# Side-chain swaps in a minibinder against a TPA1/OFD1 domain protein

The binder covered a patch of largely nonpolar β-strand surface, bordered by a short helix, a proline–glycine loop and loops bearing acidic side chains. This surface belongs to a prolyl 3,4-dihydroxylase TPA1/OFD1 N-terminal domain-containing protein from Pseudomonadota. All structures and outcomes here were predicted by computation, and experiments might show otherwise.

Target sequence: MTLLSFLGAKIKDPFHHALQENALSDVDSEILLSWLESDAPWNLKIAEFYQQYEFNFKGLELPDSIARIFSKESISGIKEDIEQLFLVELSDKVDISAHKLIKNQSIEMHNDFVPRQETHRVLIQLNRGWVDANGGVLMIFFDSTPGNVSSSFMPLHNTAFAFEISPRSFHAVSTINSGERFTIVLSFFKAEK

Starting binder, 88 residues: GLTKEEYIREIKENAENIFNLRPSKELSEFDMAASYLDVVLGFFKREIRRDKDLTEEDKKYLIEQAEKIFDEVLKKYEKEAKENAASQ

Predicted structure:
């Protein structure tokens, strides 16, 4: 049984992406959020265009309840959904990480593109009671000019955003004004051909 | 890279583009404007920080000017939004 299912169509502009509400069951979304709030092993990362707390699932001893949510069956289901949605063949490589942004943190505009690396990303937002005053708005752009915003997405609880990473996949996250903004990140890699 | 004068022009043009954007259905007009300007400001700060043709003094000056310009644009946007709401 898949962890999430993209029921809507892929949107082509400004770059290929899709949105999904109710990405997880209500029970699983609450279990995951509670773990992120209290027991997850956050590490501060400072980079050129962002600061955030993060960790990778690789090598981590997950609680049984979290490991069930991200079972091999669930991950394989998400991979197949992304393959069908984006009409792409993905390799078996998948990376799972978690991100947390807090007050005064942001992610400046970038496209994430590195040739022959991650090609498709799924963001699962886990945020209790998020309102626009909290900030942390995901914005996507038609090109590298900051005035050319296409769409804005609040990181509402239990929503997912999937996209193709390309030289044109410009996006940013506005500054967090209050609260903790949690995101689970699944990273997929196009199969070599 | 850009001269200081060219940076100021680009900053003003991009900040003022807020008046041409369609509001998001999910955000209030003010919070949409504030989030947009925040992202645009971050873009210019990074471009300025990375510019090897600028001195550290120039970078400090440009960042201060960008923050001032963006604050002024946000205040202008808020004032116009209030005036439009009052006009029914």
């Amino acid at each position: 049984m898949t962890l999430l299912s993209f029921l809507g169509a892929k949107i082509k502009d400004p770059f290929h992406h899709a949105l999904q509400e109710n990405a997880l069951s209500d029970v699983d979304s609450e279990i995951l959020l509670s773990w992120l709030e209290s027991d997850a092993p956050w590490n501060l990362k400072i980079a050129e265009f962002y600061q955030q707390y993060e960790f990778n699932f690789k090598g981590l001893e997950l609680p049984d309840s979290i490991a069930r949510i991200f079972s091999k069956e669930s991950i394989s289901g998400i991979k197949e959904d992304i393959e069908q949605l984006f009409l792409v063949e993905l390799s078996d490589k998948v990376d799972i990480s978690a991100h947390k942004l807090i007050k005064n943190q942001s992610i400046e505009m970038h496209n994430d593109f590195v040739p022959r690396q991650e090609t498709h990303r799924v963001l699962i937002q886990l945020n209790r009671g998020w309102v626009d005053a909290n900030g942390g708005v995901l914005m996507i752009f038609f090109d590298s000019t900051p005035g050319n915003v296409s769409s804005s997405f609040m990181p509402l609880h239990n929503t997912a955003f999937a996209f193709e990473i390309s030289p044109r996949s410009f996006h940013a996250v506005s500054t967090i004004n209050s609260g903790e903004r949690f995101t689970i990140v699944l990273s997929f890699f196009k199969a070599e051909k | 890279g850009l001269t200081k004068e060219e940076y100021i022009r680009e900053i003003k043009e991009n900040a003022e583009n807020i008046f041409n954007l369609r509001p998001s259905k999910e955000l209030s007009e003010f919070d949409m404007a504030a989030s947009y300007l925040d992202v645009v400001l971050g873009f210019f700060k990074r471009e300025i920080r990375r510019d090897k043709d600028l001195t550290e003094e120039d970078k400090k000056y440009l960042i201060e000017q960008a923050e001032k310009i963006f604050d002024e644009v946000l205040k202008k946007y808020e004032k116009e939004a209030k005036e439009n709401a009052a006009s029914q």

The binder's second helix lay across the patch, while its first helix met the loop at target Gly147. Each trial applied one or more swaps to the template, meaning the best design up to that point, and was judged against it.

## The strand surface and its borders

Trial 1 made the swap V39Q in the second helix, where binder Val39 rested on target Met139, Phe141, Ala172 and Ser174. The modelled interface deteriorated sharply, and the binder could no longer be placed reliably. A longer, polar amide was probably a poor match for this mostly hydrophobic site.

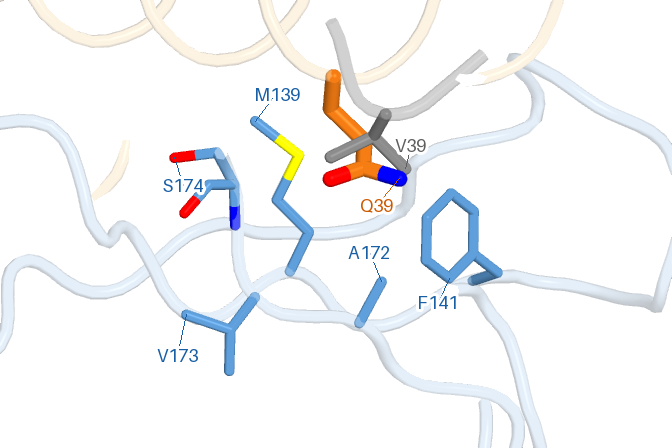
V39Q beside target Met139, Phe141, Ala172 and Ser174, with the old side chain in gray, the new one in orange and target residues in blue. The close-ups each come from a single predicted structure, whose polar contacts are dashed; the description keeps to bonds found in a majority of the models.

Trial 2 introduced N14W in the first helix, replacing an asparagine hydrogen-bonded to the backbone of target Gly147. The modelled interface deteriorated. No dependable pose emerged, but the bulky indole may have been unable to reproduce the small amide's close approach to the loop.

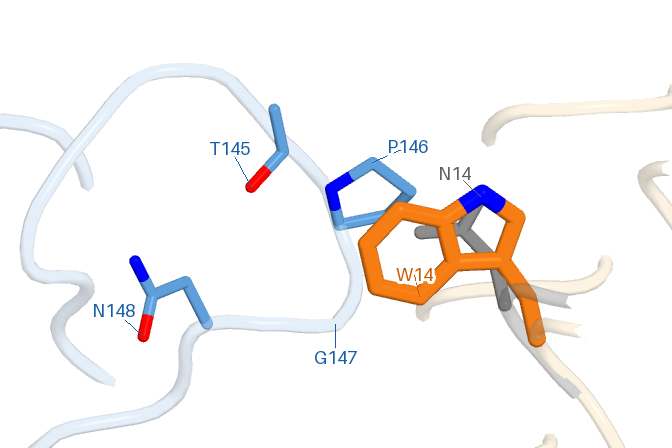
N14W near target Thr145, Pro146, Gly147 and Asn148.

In trial 3, G42D added a side chain where binder Gly42 only grazed target Glu108. The modelled interface was essentially unchanged, and the starting design remained the template. The aspartate formed a hydrogen bond to target Ser106, a gain perhaps offset by placing negative charge near Glu108.

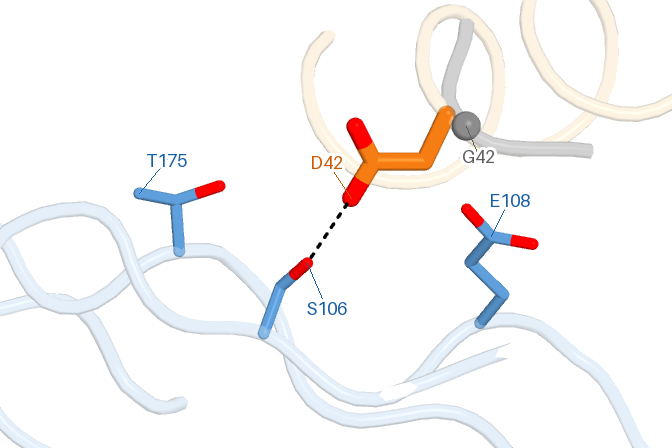
G42D with target Ser106, Glu108 and Thr175.

Trial 4 tested S35N at a second-helix serine that lay against target Val137. The modelled interface improved, and this variant became the template. Binder Asn35 kept that contact and also reached target Ser174, packing against it and forming a hydrogen bond. The amide's extra reach plausibly outweighed the loss of a hydrogen bond between the backbone of binder Ser28 and target Asp132.

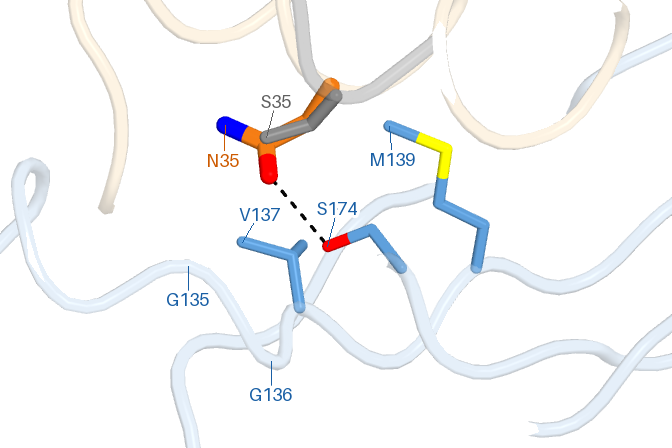
S35N with target Val137, Met139 and Ser174.

## Around the proline–glycine loop

Trial 5, Y36F, removed the hydroxyl from binder Tyr36, which touched target Met139, Gly147 and Val149 and hydrogen-bonded to the backbone of target Pro146. The swap improved the modelled interface and was carried forward. Phe36 stayed against Gly147 and Val149, while binder Asn14 settled onto Pro146 and Gly147, and binder Asn17 gained a hydrogen bond to target Asn148. A purely nonpolar ring may have let the loop fit more closely against the first helix, compensating for losses that included the salt bridge from binder Arg49 to target Glu108.

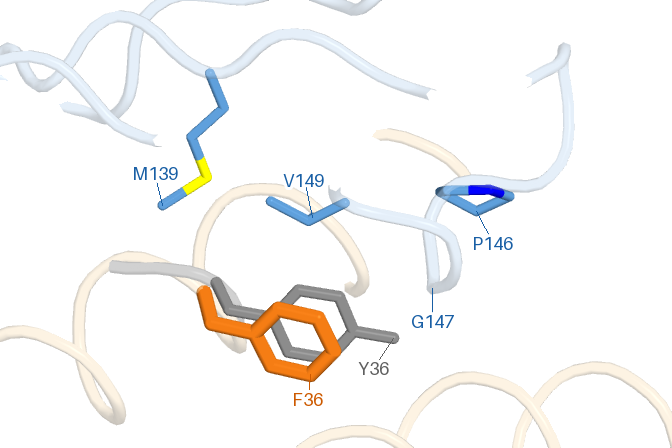
Y36F among target Met139, Pro146, Gly147 and Val149.

Trial 6 combined N17A, N35S and F36Y. In the template, Asn17 hydrogen-bonded to target Gly147 and Asn148, Asn35 engaged target Val137 and Ser174, and Phe36 touched target Gly147 and Val149. A large deterioration of the modelled interface followed. Ala17 had no lasting contact and Ser35 lost Ser174, although Tyr36 bonded to the Gly147 backbone. Reversing two favorable swaps probably contributed, but the share of each change could not be separated.

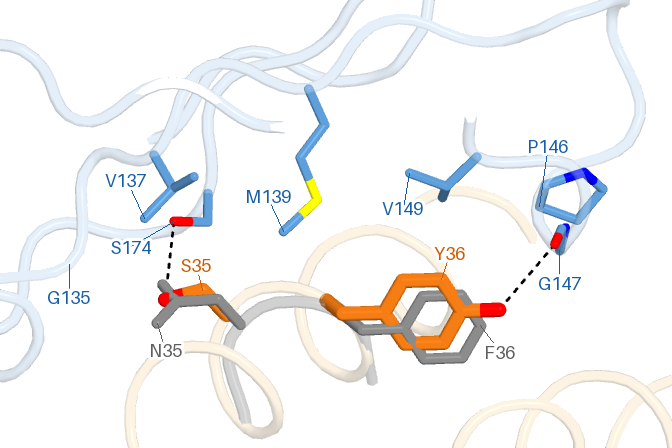
N35S and F36Y with target Val137, Met139, Gly147, Val149 and Ser174.

In trial 7, F43R replaced a second-helix ring that lay against target Met109 and Pro146. The modelled interface deteriorated. Arg43 retained Pro146 but not Met109, suggesting that a flexible, charged chain covered this nonpolar spot less well.

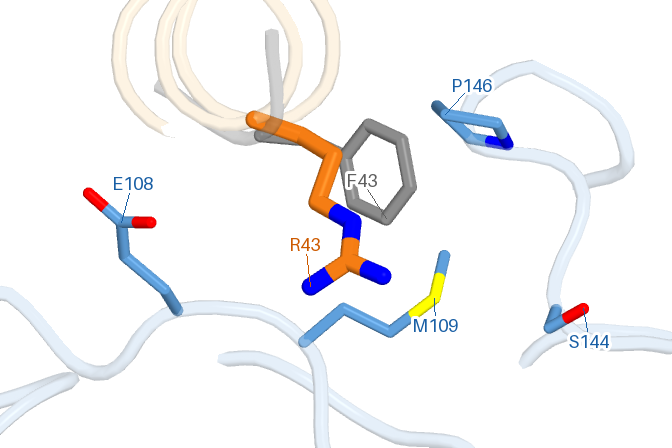
F43R near target Glu108, Met109 and Pro146.

Trial 8 tried F43L at the same ring between target Met109 and Pro146. Here the modelled interface deteriorated severely, leaving the binder's placement uncertain. Hydrophobicity alone seemed insufficient, possibly because leucine lacks the reach and flat face of phenylalanine.

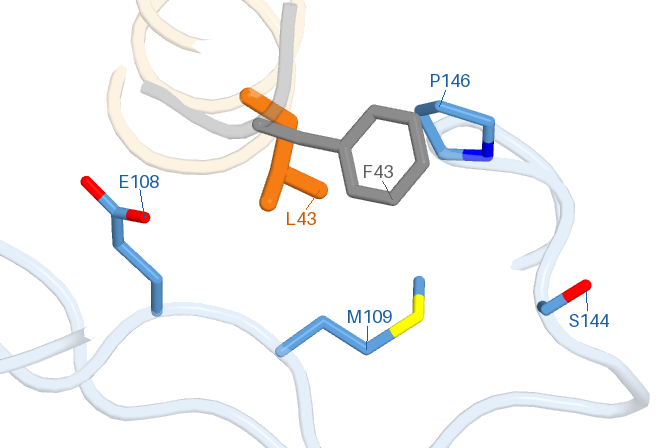
F43L near target Met109, Ser144 and Pro146.

Trial 9 brought together N17A, E26V and F70I. Binder Asn17 bonded to target Gly147 and Asn148, Glu26 in a binder loop touched target Met154 and bonded to its backbone, and Phe70 in the third helix had no persistent target contact. The modelled interface improved, and all three swaps entered the template.

Ala17 rested on Gly147, Val26 brushed target Val149, Ser150 and Ser152, and Ile70 stayed out of the interface. Binder Leu27 lost its contacts, whereas binder Ile18, Asp31 and Met32 gained target Gly147, Ala133 and Val137, respectively. The binder appeared to have reseated itself, an effect attributable to no single swap.

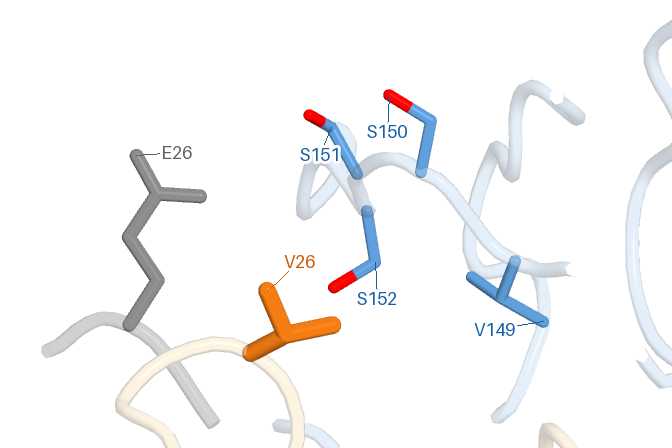
E26V near target Val149, Ser150 and Ser152, with the old binder laid onto the new pose.

## The polar rim and outlying surface

Trial 10 made the swap N35L. Binder Asn35 by then touched target Val137 and hydrogen-bonded to target Ser174 and the backbone of target Asp132. The modelled interface deteriorated markedly. Leucine met target Gly135 and Val137 but made neither bond, and binder Asp31 lost contact with target Asp132 and Ala133. Because the two side chains are similar in shape, the amide's hydrogen bonding was the likely difference.

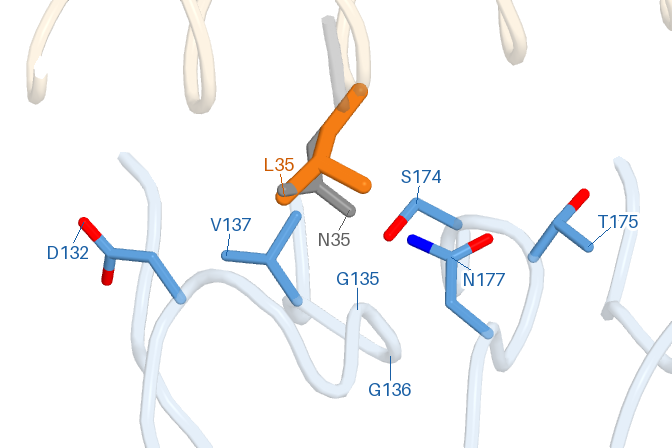
N35L with target Asp132, Gly135, Val137 and Ser174.

In trial 11, D38E lengthened a binder aspartate that hydrogen-bonded to the backbone and side chain of target Thr175. The result was a deterioration of the modelled interface. Glu38 only skimmed Thr175. With the charge conserved, the added methylene probably carried the carboxylate out of bonding position.

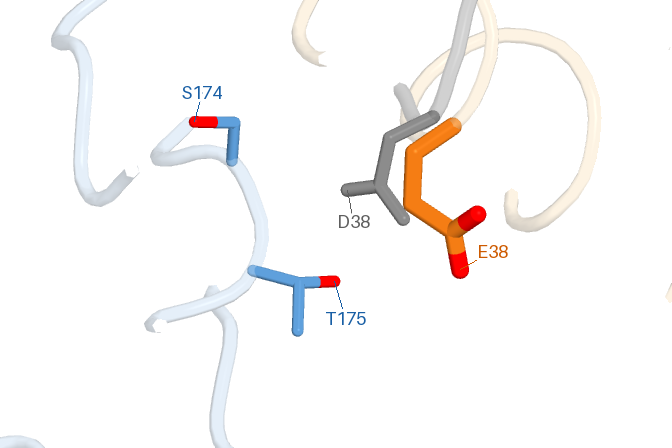
D38E beside target Ser174 and Thr175.

Trial 12 applied R50K to the binder arginine that formed a salt bridge with target Glu48. The modelled interface held about level, and the template kept arginine. Lys50 made only marginal contact with Glu48, so this peripheral bridge may have mattered little while a positive charge stayed nearby.

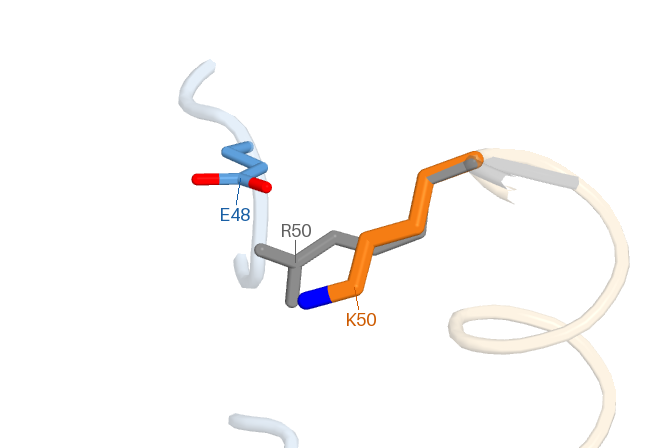
R50K with target Glu48.

Trial 13, E10K, reversed the charge of a first-helix residue with no sustained target contact. The modelled interface improved, and the swap was retained. Lys10 made no sustained contact either, so the contacts did not explain the result. Longer-range electrostatics or an effect within the binder remained possible.

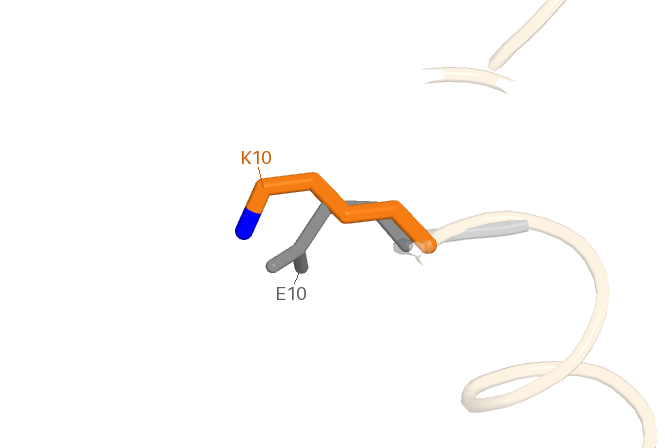
E10K, with no target residue close enough to be drawn.

## The hydrophobic center and its edge

Trial 14 used F43Y to add a hydroxyl to the binder ring lying on target Met109 and Pro146. The modelled interface deteriorated. Tyr43 kept both partners, and although binder Met32 lost target Asp132, the contacts gave no clear explanation. Partial burial of an unpaired hydroxyl may have carried a cost.

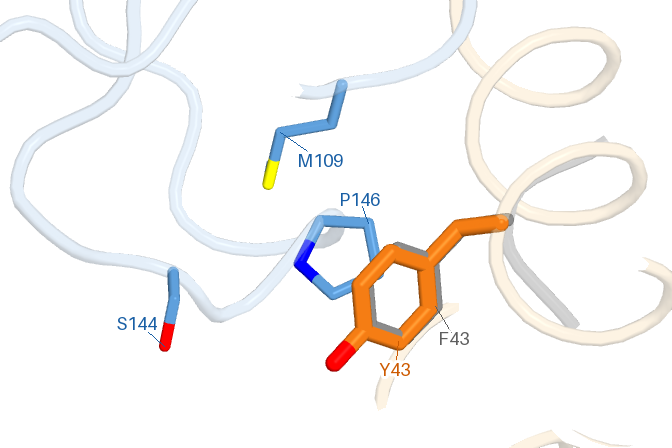
F43Y with target Met109, Ser144 and Pro146.

In trial 15, F36I replaced the binder ring that now touched target Met139, Val149 and Ser152. With this swap the modelled interface deteriorated. Ile36 kept Met139 and Val149 but lost Ser152, and contacts shifted elsewhere, with binder Ile18 leaving target Gly147 and binder Leu27 returning to target Asp132 and Val137. Branching next to the backbone may have altered how the helix sat.

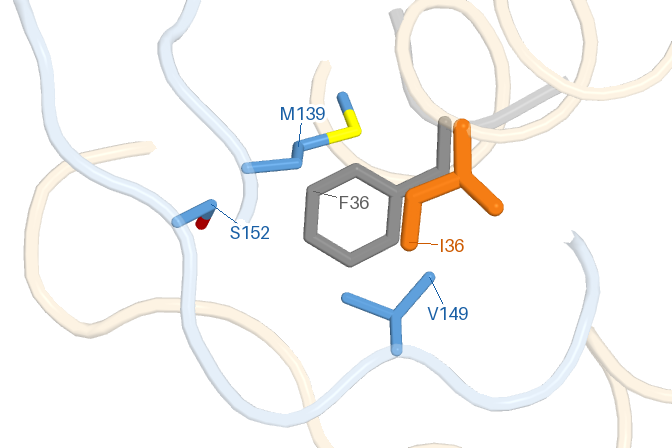
F36I against target Met139, Val149 and Ser152.

Trial 16 tested V39M at the binder valine seated on target Met139, Phe141, Ala172 and Ser174. The modelled interface deteriorated greatly. Met39 lost Ala172 and Ser174 and extended to target Pro146. Binder Asp38 also lost its bond to the target Thr175 backbone, and binder Phe43 and Arg46 came away from target Met109 and Phe49, respectively. Together with the glutamine result, this suggested too little room for a long side chain of either polarity.

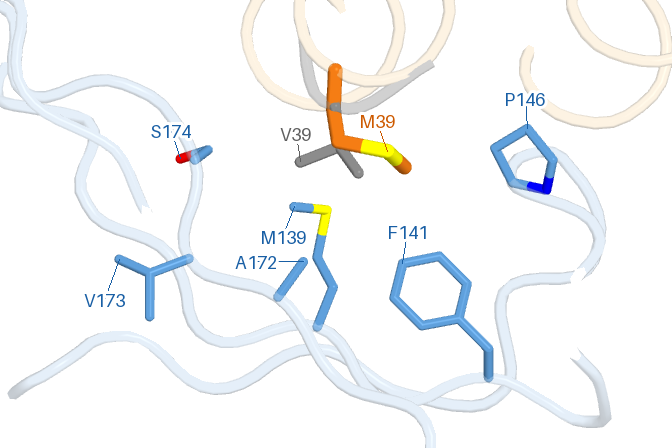
V39M among target Met139, Phe141, Pro146, Ala172 and Ser174.

Trial 17 made the swap F36L at the ring contacting target Met139, Val149 and Ser152. The modelled interface showed little net change, and phenylalanine stayed in the template. Leu36 touched only Met139, while binder Ile18 picked up Val149. Leucine branches farther from the backbone than isoleucine, which may explain why it was tolerated.

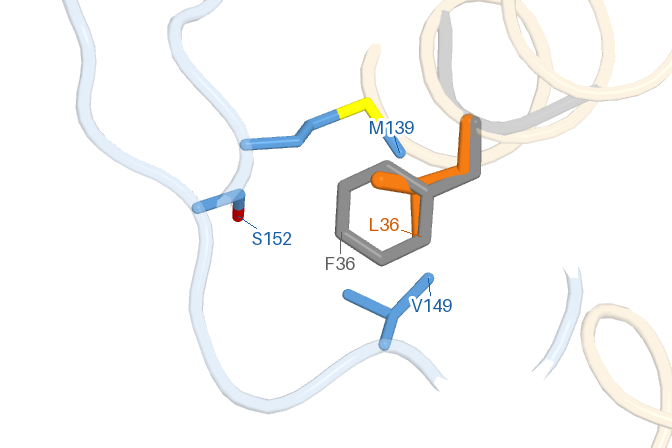
F36L against target Met139, Val149 and Ser152.

In trial 18, L21Y enlarged a first-helix residue that lightly touched target Val149. The modelled interface fared about the same, and the swap was not kept. Tyr21 lay against Val149 and hydrogen-bonded to the backbone of target Ser150. At this edge, the new contacts perhaps only repaid the cost of displacing water.

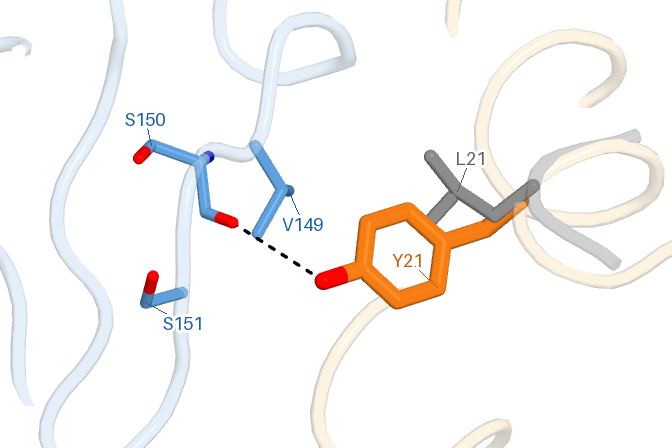
L21Y near target Val149, Ser150 and Ser151.

## The interface as a whole

The best design was the template established in trial 13, carrying E10K, N17A, E26V, S35N, Y36F and F70I. Its modelled interface was greatly improved over the start and was predicted with confidence.

Final binder sequence: GLTKEEYIRKIKENAEAIFNLRPSKVLSEFDMAANFLDVVLGFFKREIRRDKDLTEEDKKYLIEQAEKIIDEVLKKYEKEAKENAASQ

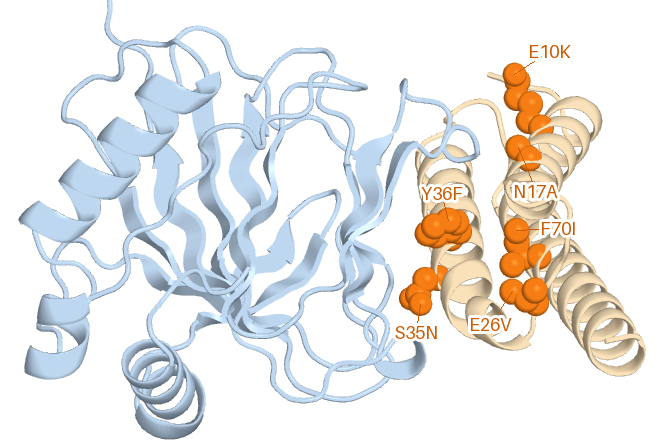
The final complex, with the target in pale blue, the binder in pale orange and side chains that differ from the start as orange spheres.

The predictions favored a closely fitted nonpolar face on the binder's second helix. This meant a compact valine at position 39 over target Met139 and Phe141, phenylalanine at 43 against target Met109 and Pro146, and phenylalanine or leucine at 36 beside Met139. Around this center they favored short hydrogen-bonding side chains: binder Asn35 for target Ser174 and Asp132, binder Asp38 for target Thr175, and binder Asn14 for the target Gly147 backbone. Binder Arg46, which was never varied, paired with target Glu48 and Glu108, and either arginine or lysine served at position 50.

The predictions disfavored long side chains at binder position 39, arginine, leucine or tyrosine at 43, and tyrosine or isoleucine at 36. Along the rim, they weighed against serine or leucine at 35, glutamate at 38 and tryptophan at 14.